# Editing a minibinder against a BolA family regulator

The target is a BolA family transcriptional regulator from Pseudomonadota.

Target sequence: MIQDIIKQRLAFLEPSHISLKDLSDLHKGHTGNTGGGHFDLEITSSHFLGKSTIMRHRLVYDALKDLIPEKIHALSIKADLP

Starting binder sequence: QYESDDEIYERAGEIAKNVFEEHGLEFDPNKHEGQIAYLAYLARQAYFDGDKEKSARYKKQALELLVEKVGDEEKAKEVLDSILERIFQ

Structure prediction before any mutation:
């Protein structure tokens, strides 16, 4: 469910590759967790051309901002060019 | 004199990296460190838009991730305060 929503939100990047892992079980015991999940995102998109790593991540975070922190507690991002 | 949002965000990333390194912490933008920088940026933007409550919520979220990273609430506060002090300039 949430993984499908995340992929739909990132569709504007027209990814040639997208992989999303739910790592929430590996992070149990975190203090202050708001109930959102821990996710590891790998995404390949030509929309990242000419952007630094942090600017590529901004495109992702901005698309998912309303899901943080209630659905997404923490998101790791590997954002590559094709 | 006037910074674009992109310029502010780039600066936020550099500040976060520098502050982490000053405290002996690794900064990997692909990991939670990148999200901490994003949240600090959002806290600044909300504050200057006049929404102090939203700014405080972003700061709290950034602190929570930092506590997870460093395992020490007082050190996490020091690091975050240093980041925010520089970003808000």
């Amino acid at each position: 469910m949430i993984q499908d929503i995340i992929k739909q939100r990132l569709a504007f990047l027209e990814p040639s590759h997208i992989s999303l892992k739910d790592l929430s079980d590996l992070h149990k015991g975190h203090t202050g967790n708001t109930g959102g999940g821990h996710f590891d995102l790998e995404i390949t998109s030509s929309h990242f051309l000419g952007k630094s790593t942090i600017m590529r991540h901004r495109l992702v975070y901005d698309a998912l901002k309303d899901l943080i922190p209630e659905k997404i507690h923490a998101l790791s991002i590997k954002a590559d060019l094709p | 004199q006037y910074e674009s949002d992109d310029e502010i965000y780039e600066r936020a990333g550099e500040i976060a990296k520098n502050v982490f390194e000053e405290h002996g912490l690794e900064f990997d933008p692909n990991k939670h460190e990148g999200q901490i920088a994003y949240l600090a940026y959002l806290a600044r933007q909300a504050y200057f838009d006049g929404d102090k409550e939203k700014s405080a919520r972003y700061k709290k979220q950034a602190l929570e991730l930092l506590v997870e990273k460093v395992g020490d609430e007082e050190k996490a506060k020091e690091v975050l305060d240093s980041i925010l002090e520089r970003i808000f300039q």

All structures and binding outcomes described here are computed predictions, not measurements.

## Trial 1: Asn30Asp

Asn30Asp is predicted to be advantageous. In the loop before the binder's second helix, either residue hydrogen-bonds to target His57, rests against His57 and Ile77, and pairs backbone to backbone with Ile77. The unchanged contacts do not explain the gain, although a carboxylate may be a better partner for the histidine. The variant becomes the parent sequence.

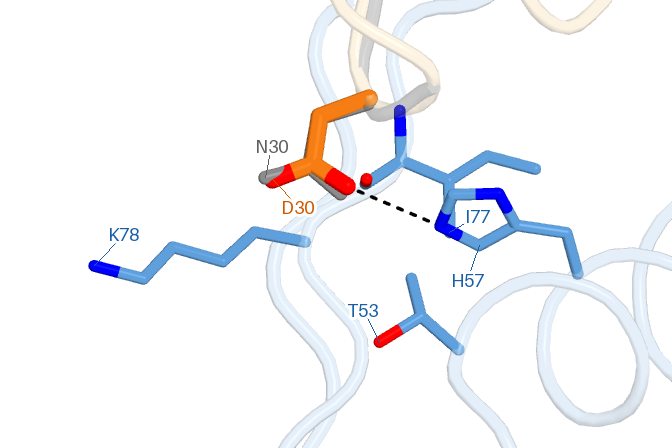
Asn30Asp with target Thr53, His57, Ile77 and Lys78, showing the old side chain in gray, the new in orange and target residues in blue. The close-ups each come from a single predicted structure, whose polar contacts are dashed; the text goes by what most predictions agree on, which may be fewer bonds.

## Trial 2: Asp5Ser/Tyr41Phe

With Asp5Ser/Tyr41Phe, predicted binding is stronger. Both positions meet target Arg58. In helix 1, serine replaces the aspartate's salt bridge with a hydrogen bond and keeps the backbone hydrogen bond. In helix 2, phenylalanine lies against the arginine where tyrosine had hydrogen-bonded to it. Either change could account for the gain, and both are carried forward.

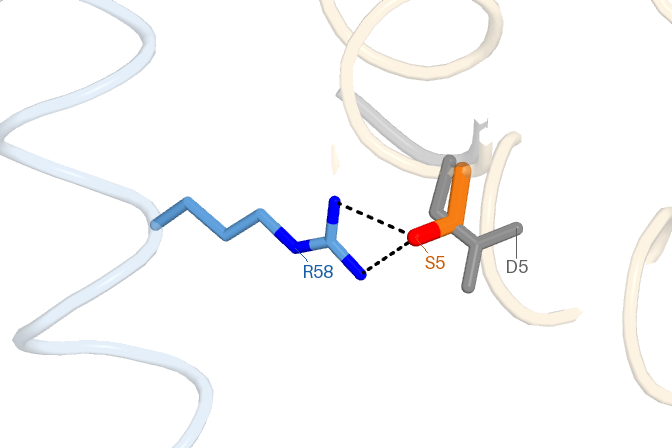
Asp5Ser beside target Arg58.

## Trial 3: Ser5Trp

Ser5Trp ranks far worse than the parent sequence. The backbone hydrogen bond to target Arg58 survives, but the one made by the serine hydroxyl disappears. A small polar group probably suits this site better than a bulky indole, and Ser5 stays.

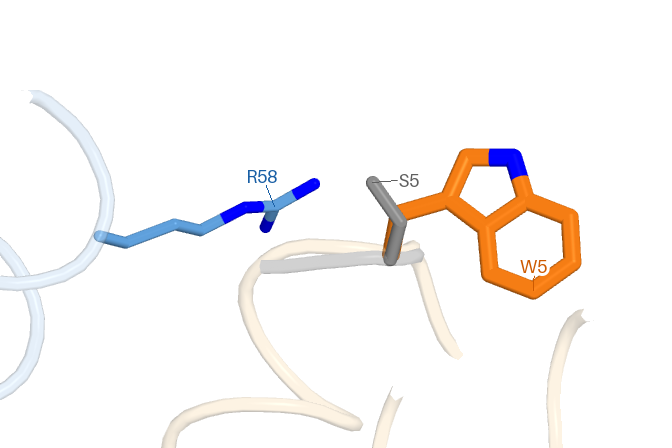
Ser5Trp beside target Arg58.

## Trial 4: Tyr38Leu/Leu39Lys/Leu65Phe

Tyr38Leu/Leu39Lys/Leu65Phe is predicted to be severely damaging. In the parent sequence, Tyr38 of helix 2 lies against target Tyr61 and Asp62 and hydrogen-bonds to the latter. Binder Leu39 grazes target Ile68, while Leu65 of helix 3 rests on target His73. The variant cannot be placed reliably on the target, so its contacts are unknown, and it is dropped.

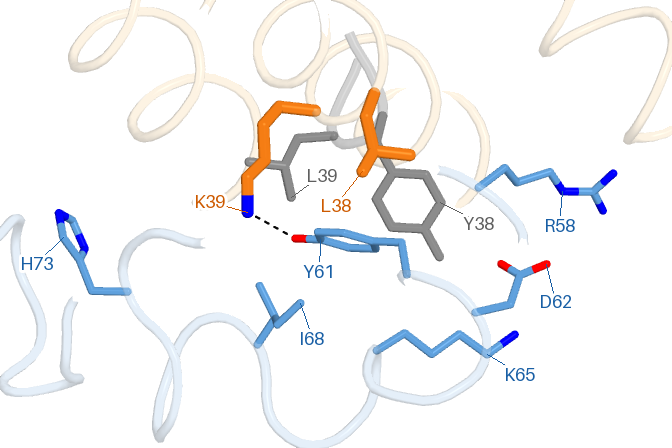
Tyr38Leu/Leu39Lys with target Tyr61, Asp62, Lys65 and Ile68.

## Trial 5: Tyr38Gly/Phe41Leu

Predicted binding is much weaker with Tyr38Gly/Phe41Leu. Helix 2 gives up the rings that meet target Tyr61, Asp62 and Arg58, and no dependable complex emerges. Lost packing is a plausible cause, and glycine may also loosen the helix. Neither edit is kept.

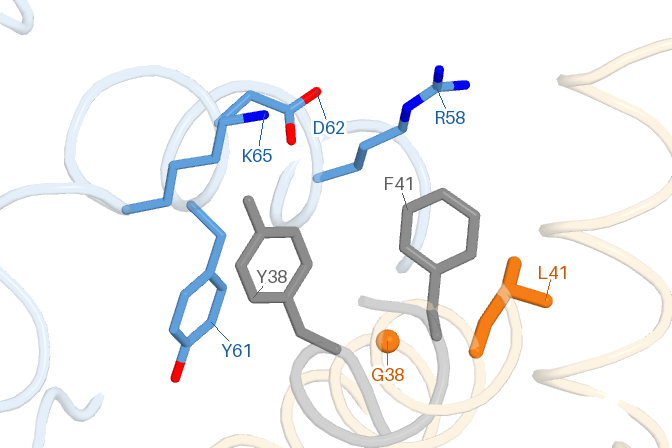
Tyr38Gly/Phe41Leu with target Arg58, Tyr61, Asp62 and Lys65.

## Trial 6: Tyr58Asp/Leu65Asn/Glu68Tyr

Tyr58Asp/Leu65Asn/Glu68Tyr, all in helix 3, ranks far worse. Before the edits, binder Tyr58 only brushes target Lys65, whereas Leu65 and Glu68 both lie against target His73, the glutamate adding a hydrogen bond. Disruption around that histidine is a reasonable guess, but the new arrangement is too uncertain to confirm it. The parent sequence stands.

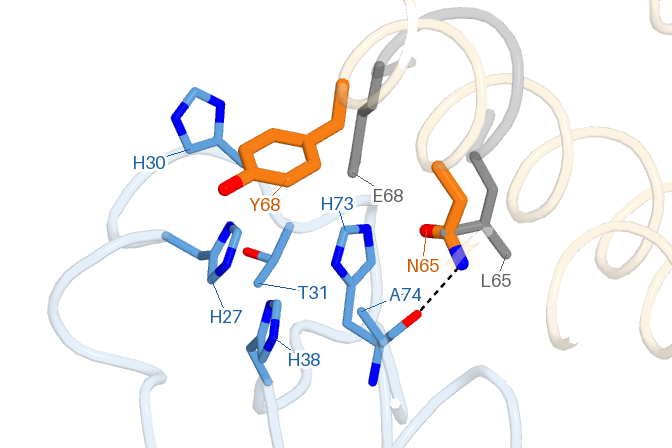
Leu65Asn/Glu68Tyr with target His27, His30, His38 and His73.

## Trial 7: Leu42Glu/Glu68Arg

Leu42Glu/Glu68Arg gives much weaker predicted binding and is discarded. The first edit puts a charge where leucine in helix 2 meets target Lys65, and the second reverses the charge beside target His73. Glutamate could in principle pair with the lysine, but the model offers no trustworthy geometry in which to look for such a bridge.

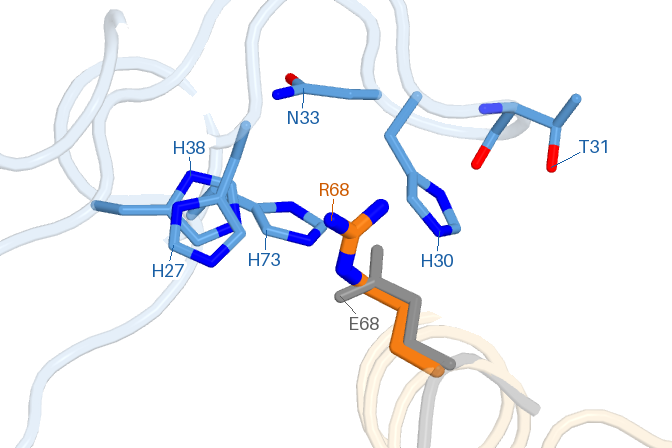
Glu68Arg laid onto the pose of the parent sequence, with target His30, Thr31, His38 and His73.

## Trial 8: Ser5Glu/Asp6Glu/Tyr38Leu

Ser5Glu/Asp6Glu/Tyr38Leu is predicted to be highly damaging. Binder Glu5 trades the serine's hydrogen bonds for a salt bridge to target Arg58, while position 6 loses its own bridge to that arginine. Leu38 touches target Arg58 and Tyr61 but cannot hydrogen-bond to Asp62. Farther away, binder Asp30 loses its bond to target His57, and binder His32 gains one to target Ser76, suggesting a wider shift. The edits are dropped.

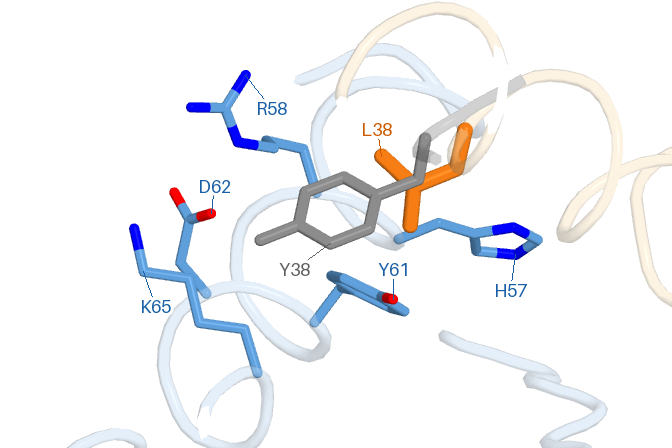
Tyr38Leu with target His57, Arg58, Tyr61 and Asp62.

## Trial 9: Glu10Asp/Lys31Arg/His32Trp

Glu10Asp/Lys31Arg/His32Trp ranks worse and is not retained. Binder Glu10 leans on target Met55, which the shorter aspartate scarcely reaches. Loop position 31 stays marginal, and Trp32 fails to keep the histidine's contact with target Ala74. Binder Gln35 and Leu65 also lose packing against target Ala74 and His73, respectively, so the cost may be spread over several sites.

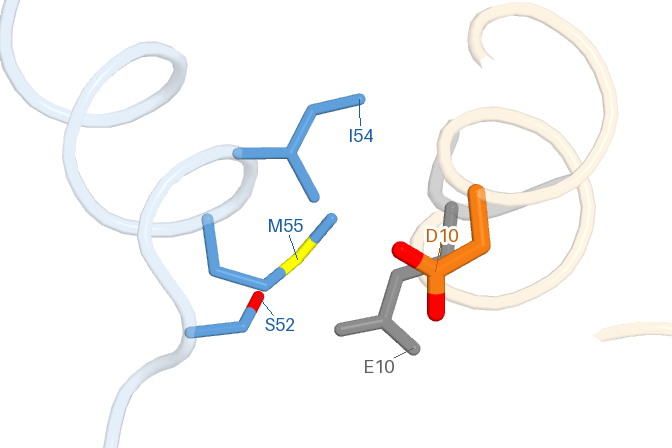
Glu10Asp with target Ser52, Ile54 and Met55.

## Trial 10: Lys31Thr/Tyr38Leu

For Lys31Thr/Tyr38Leu, predicted binding is far weaker. The variant has no well-defined placement on the target. Because binder Lys31 makes little contact to begin with, suspicion falls on the loss of Tyr38 and its hydrogen bond to target Asp62, though the pair does not isolate it. The parent sequence is unchanged.

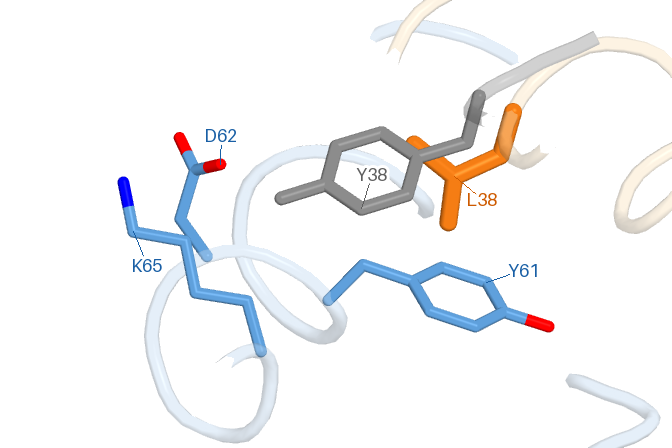
Tyr38Leu with target Tyr61, Asp62 and Lys65.

## Trial 11: Glu64Gln

Glu64Gln is predicted to be tolerated, ranking about level with the parent sequence. The glutamate in helix 3 only skims target Gly32, and glutamine makes no lasting contact. This peripheral charge appears to matter little, and the edit is not adopted.

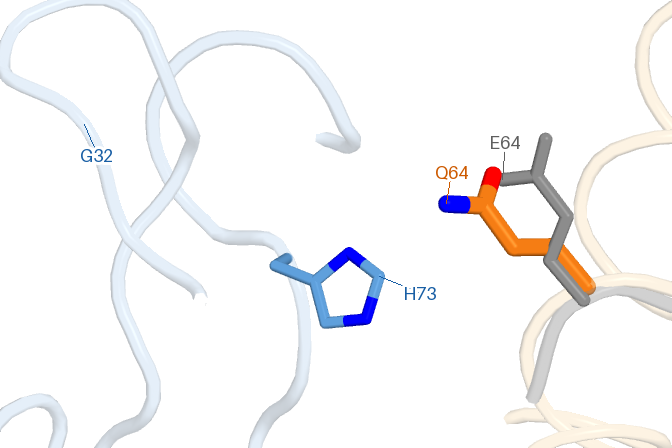
Glu64Gln with target Gly32 and His73.

## Trial 12: Phe41Gln/Leu65Asp

Phe41Gln/Leu65Asp ranks much worse and is set aside. Polar side chains replace the nonpolar ones that cover target Arg58 and His73. Such groups are costly to withdraw from water, which may explain the result, but the modelled complex is too uncertain to show where they end up.

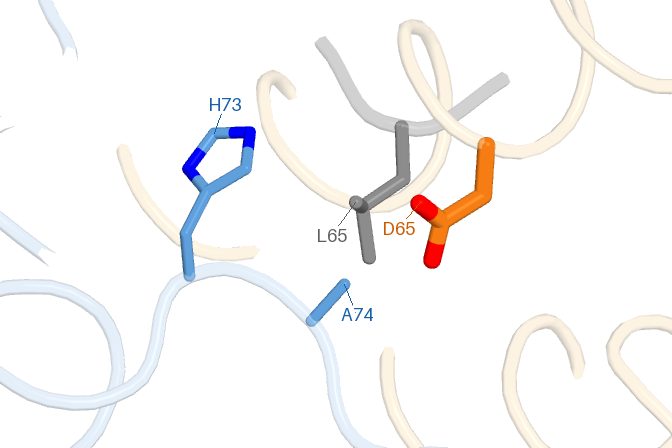
Leu65Asp with target His73 and Ala74.

## Trial 13: Leu42Gln/Glu68Asp

Predicted binding is weaker with Leu42Gln/Glu68Asp. Glutamine keeps only a trace of the leucine's contact with target Lys65. Binder Asp68 hydrogen-bonds to target His30 instead of engaging His73, which suggests that side-chain length decides which histidine the acid reaches. Neither edit goes forward.

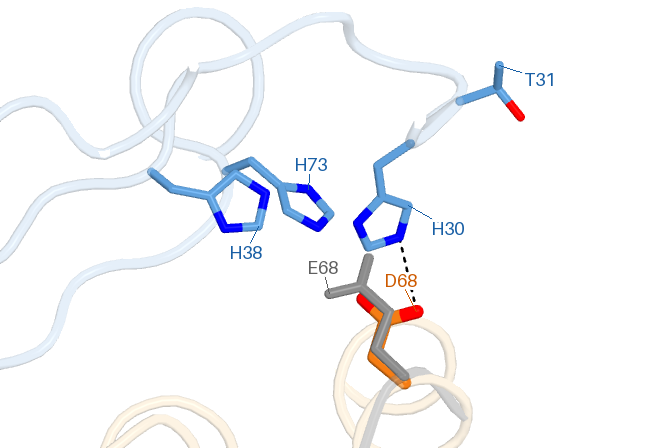
Glu68Asp with target His30, Thr31, His38 and His73.

## Trial 14: Tyr9Leu/Tyr38Met

Tyr9Leu/Tyr38Met is predicted to be strongly damaging. In helix 1, Leu9 keeps the tyrosine's contacts with target Ile54 and Arg58 and adds Met55. Binder Met38 lies along target His57, Arg58 and Tyr61 but leaves Asp62. Also lost are the backbone hydrogen bond from Ser5 to target Arg58 and the bond from Asp30 to target His57. The new packing apparently cannot replace these polar links, and the variant is dropped.

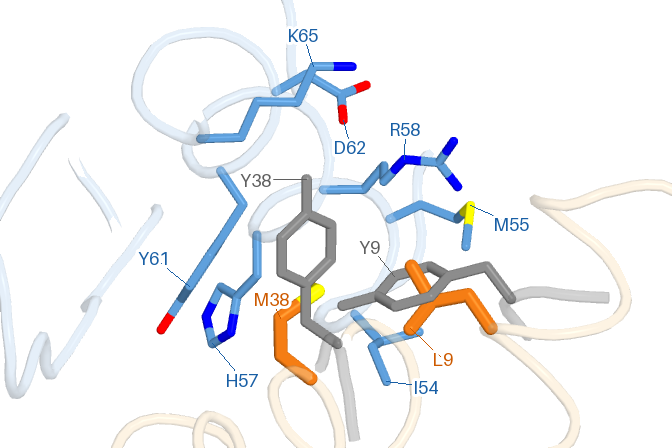
Tyr9Leu/Tyr38Met with target Ile54, Met55, Arg58, Tyr61 and Asp62.

## Trial 15: Ser5Phe/Pro29Asn/Glu68Gln

Ser5Phe/Pro29Asn/Glu68Gln ranks far worse. In the parent sequence, Ser5, the backbone of loop residue Pro29, and Glu68 hydrogen-bond to target Arg58, His57 and His73, respectively. Without a credible model of the variant, the fate of these bonds is unknown, although a large ring at position 5 recalls Ser5Trp. None of the edits is kept.

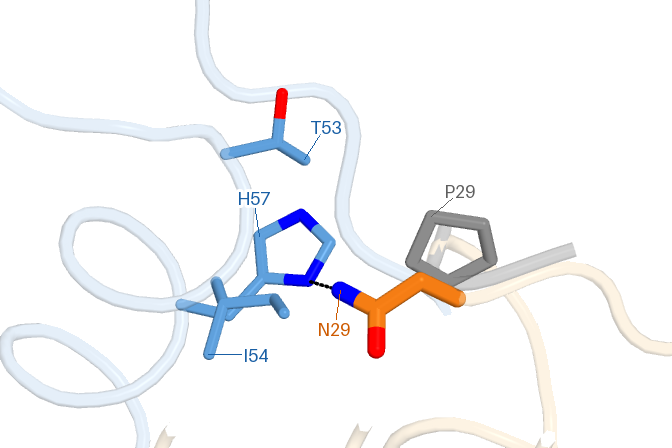
Pro29Asn with target Thr53, Ile54 and His57.

## Trial 16: Gln35Phe

Gln35Phe leaves predicted binding about the same. The glutamine in helix 2 hydrogen-bonds to the backbone of target His73 and Leu75. Phenylalanine gives up those bonds, keeps contact with target Tyr61 and Ala74, and adds packing against Ile68 and Leu75. Elsewhere, binder Arg57 gains a salt bridge to target Glu70, and binder Gln61 bonds to the target backbone at Ile72 and His73. Gains and losses seem to balance, and Gln35 stays.

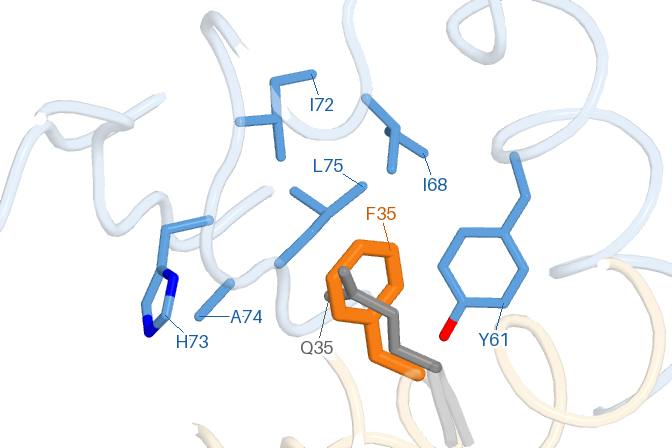
Gln35Phe with target Tyr61, Ile68, His73, Ala74 and Leu75.

## Trial 17: Asp30Asn/Tyr38Phe

With Asp30Asn/Tyr38Phe, predicted binding is much weaker. Binder Asn30 keeps the hydrogen bonds to target His57 and Ile77. Phe38 meets target Tyr61 and Lys65 but lacks the hydroxyl that bonds to Asp62. That loss probably matters, but reversing the favorable edit of trial 1 may share the blame. Both edits are discarded.

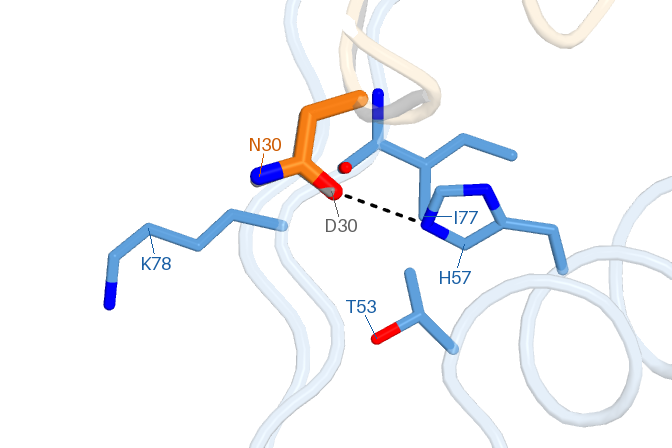
Asp30Asn with target Thr53, His57, Ile77 and Lys78.

## Trial 18: Gln35Trp/Tyr38Ile

Gln35Trp/Tyr38Ile is predicted to be very damaging and is not carried forward. Tryptophan spreads across target Tyr61, Ile68, Ile72, Ala74, Leu75 and Ile77 and bonds to the His73 backbone, while isoleucine retains only Tyr61. Despite some gains elsewhere, binder Pro29 loses its bond to target His57, and Phe41 leaves target Arg58. Broad hydrophobic contact at position 35 seems unable to offset the losses.

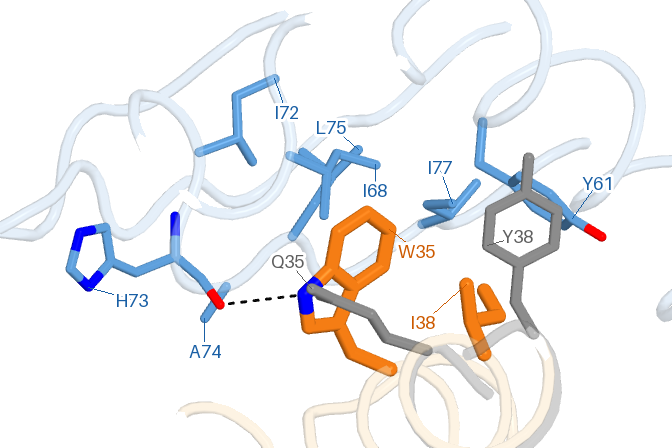
Gln35Trp/Tyr38Ile with target Tyr61, Ile68, Ile72, Leu75 and Ile77.

## Trial 19: His32Thr/Ala37Leu/Ile87Met

His32Thr/Ala37Leu/Ile87Met ranks far better, and all three edits are kept. In helix 2, Leu37 reaches target Ile54, where alanine made no persistent contact. Thr32 retains little of the histidine's contact with target Ala74, and position 87 in helix 4 stays off the interface. Binder Glu10 and Tyr38 gain packing against target Ile54 and Arg58, respectively, while Asp30 loses packing against target Ile77. Better burial of Ile54 is a plausible explanation, but no variant separates the edits.

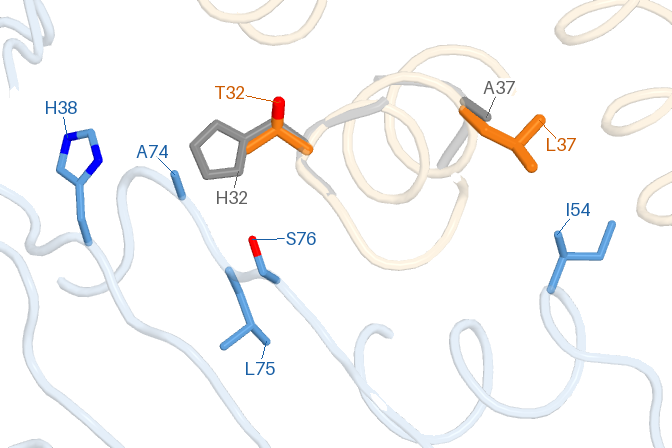
His32Thr/Ala37Leu with target Ile54, Ala74, Leu75 and Ser76.

## The resulting design

The best design carries Asp5Ser/Asn30Asp/His32Thr/Ala37Leu/Tyr41Phe/Ile87Met. It ranks far better than the starting binder, and its interface is predicted with confidence.

Final sequence: QYESSDEIYERAGEIAKNVFEEHGLEFDPDKTEGQILYLAFLARQAYFDGDKEKSARYKKQALELLVEKVGDEEKAKEVLDSILERMFQ

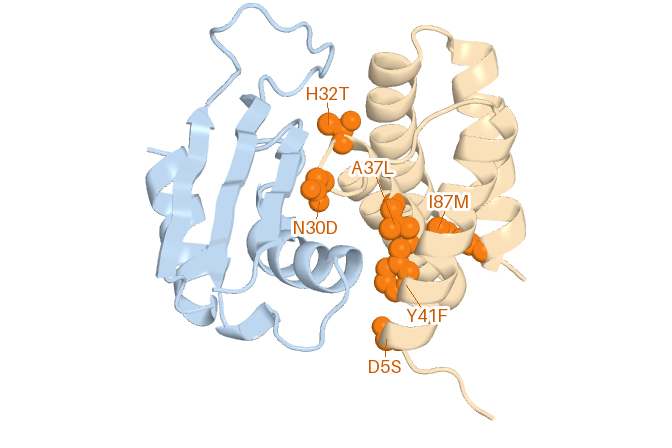
The final complex, with the target in pale blue, the binder in pale orange and side chains that differ from the start as orange spheres.

## What this target wants from a binder

The predictions most consistently favor tyrosine at binder position 38, with its ring against target Tyr61 and its hydroxyl bonded to Asp62. Every variant that replaces it ranks far worse, although each carries other edits too.

Around target Arg58, they favor a small polar Ser5, a salt-bridging Asp6 and the rings of Tyr9 and Phe41. Target Ile54 and Met55 offer nonpolar surface, covered in the best design by binder Tyr9, Glu10 and Leu37. In the binder's loop, aspartate is preferred to asparagine at position 30, beside target His57. Position 35 accepts either a glutamine that bonds to the target backbone or a phenylalanine that packs there.

The favored designs also keep Leu42 against target Lys65, and both Leu65 and the long acidic Glu68 against target His73. The predictions argue against a bulky aromatic at position 5 and, on the evidence of combined edits only, against polar replacements at 41, 42 or 65 and against shortening or reversing the charge of the acid at 68. They do not favor extra hydrophobic contact that comes at the expense of the hydrogen bonds to target His57, Arg58 and Asp62.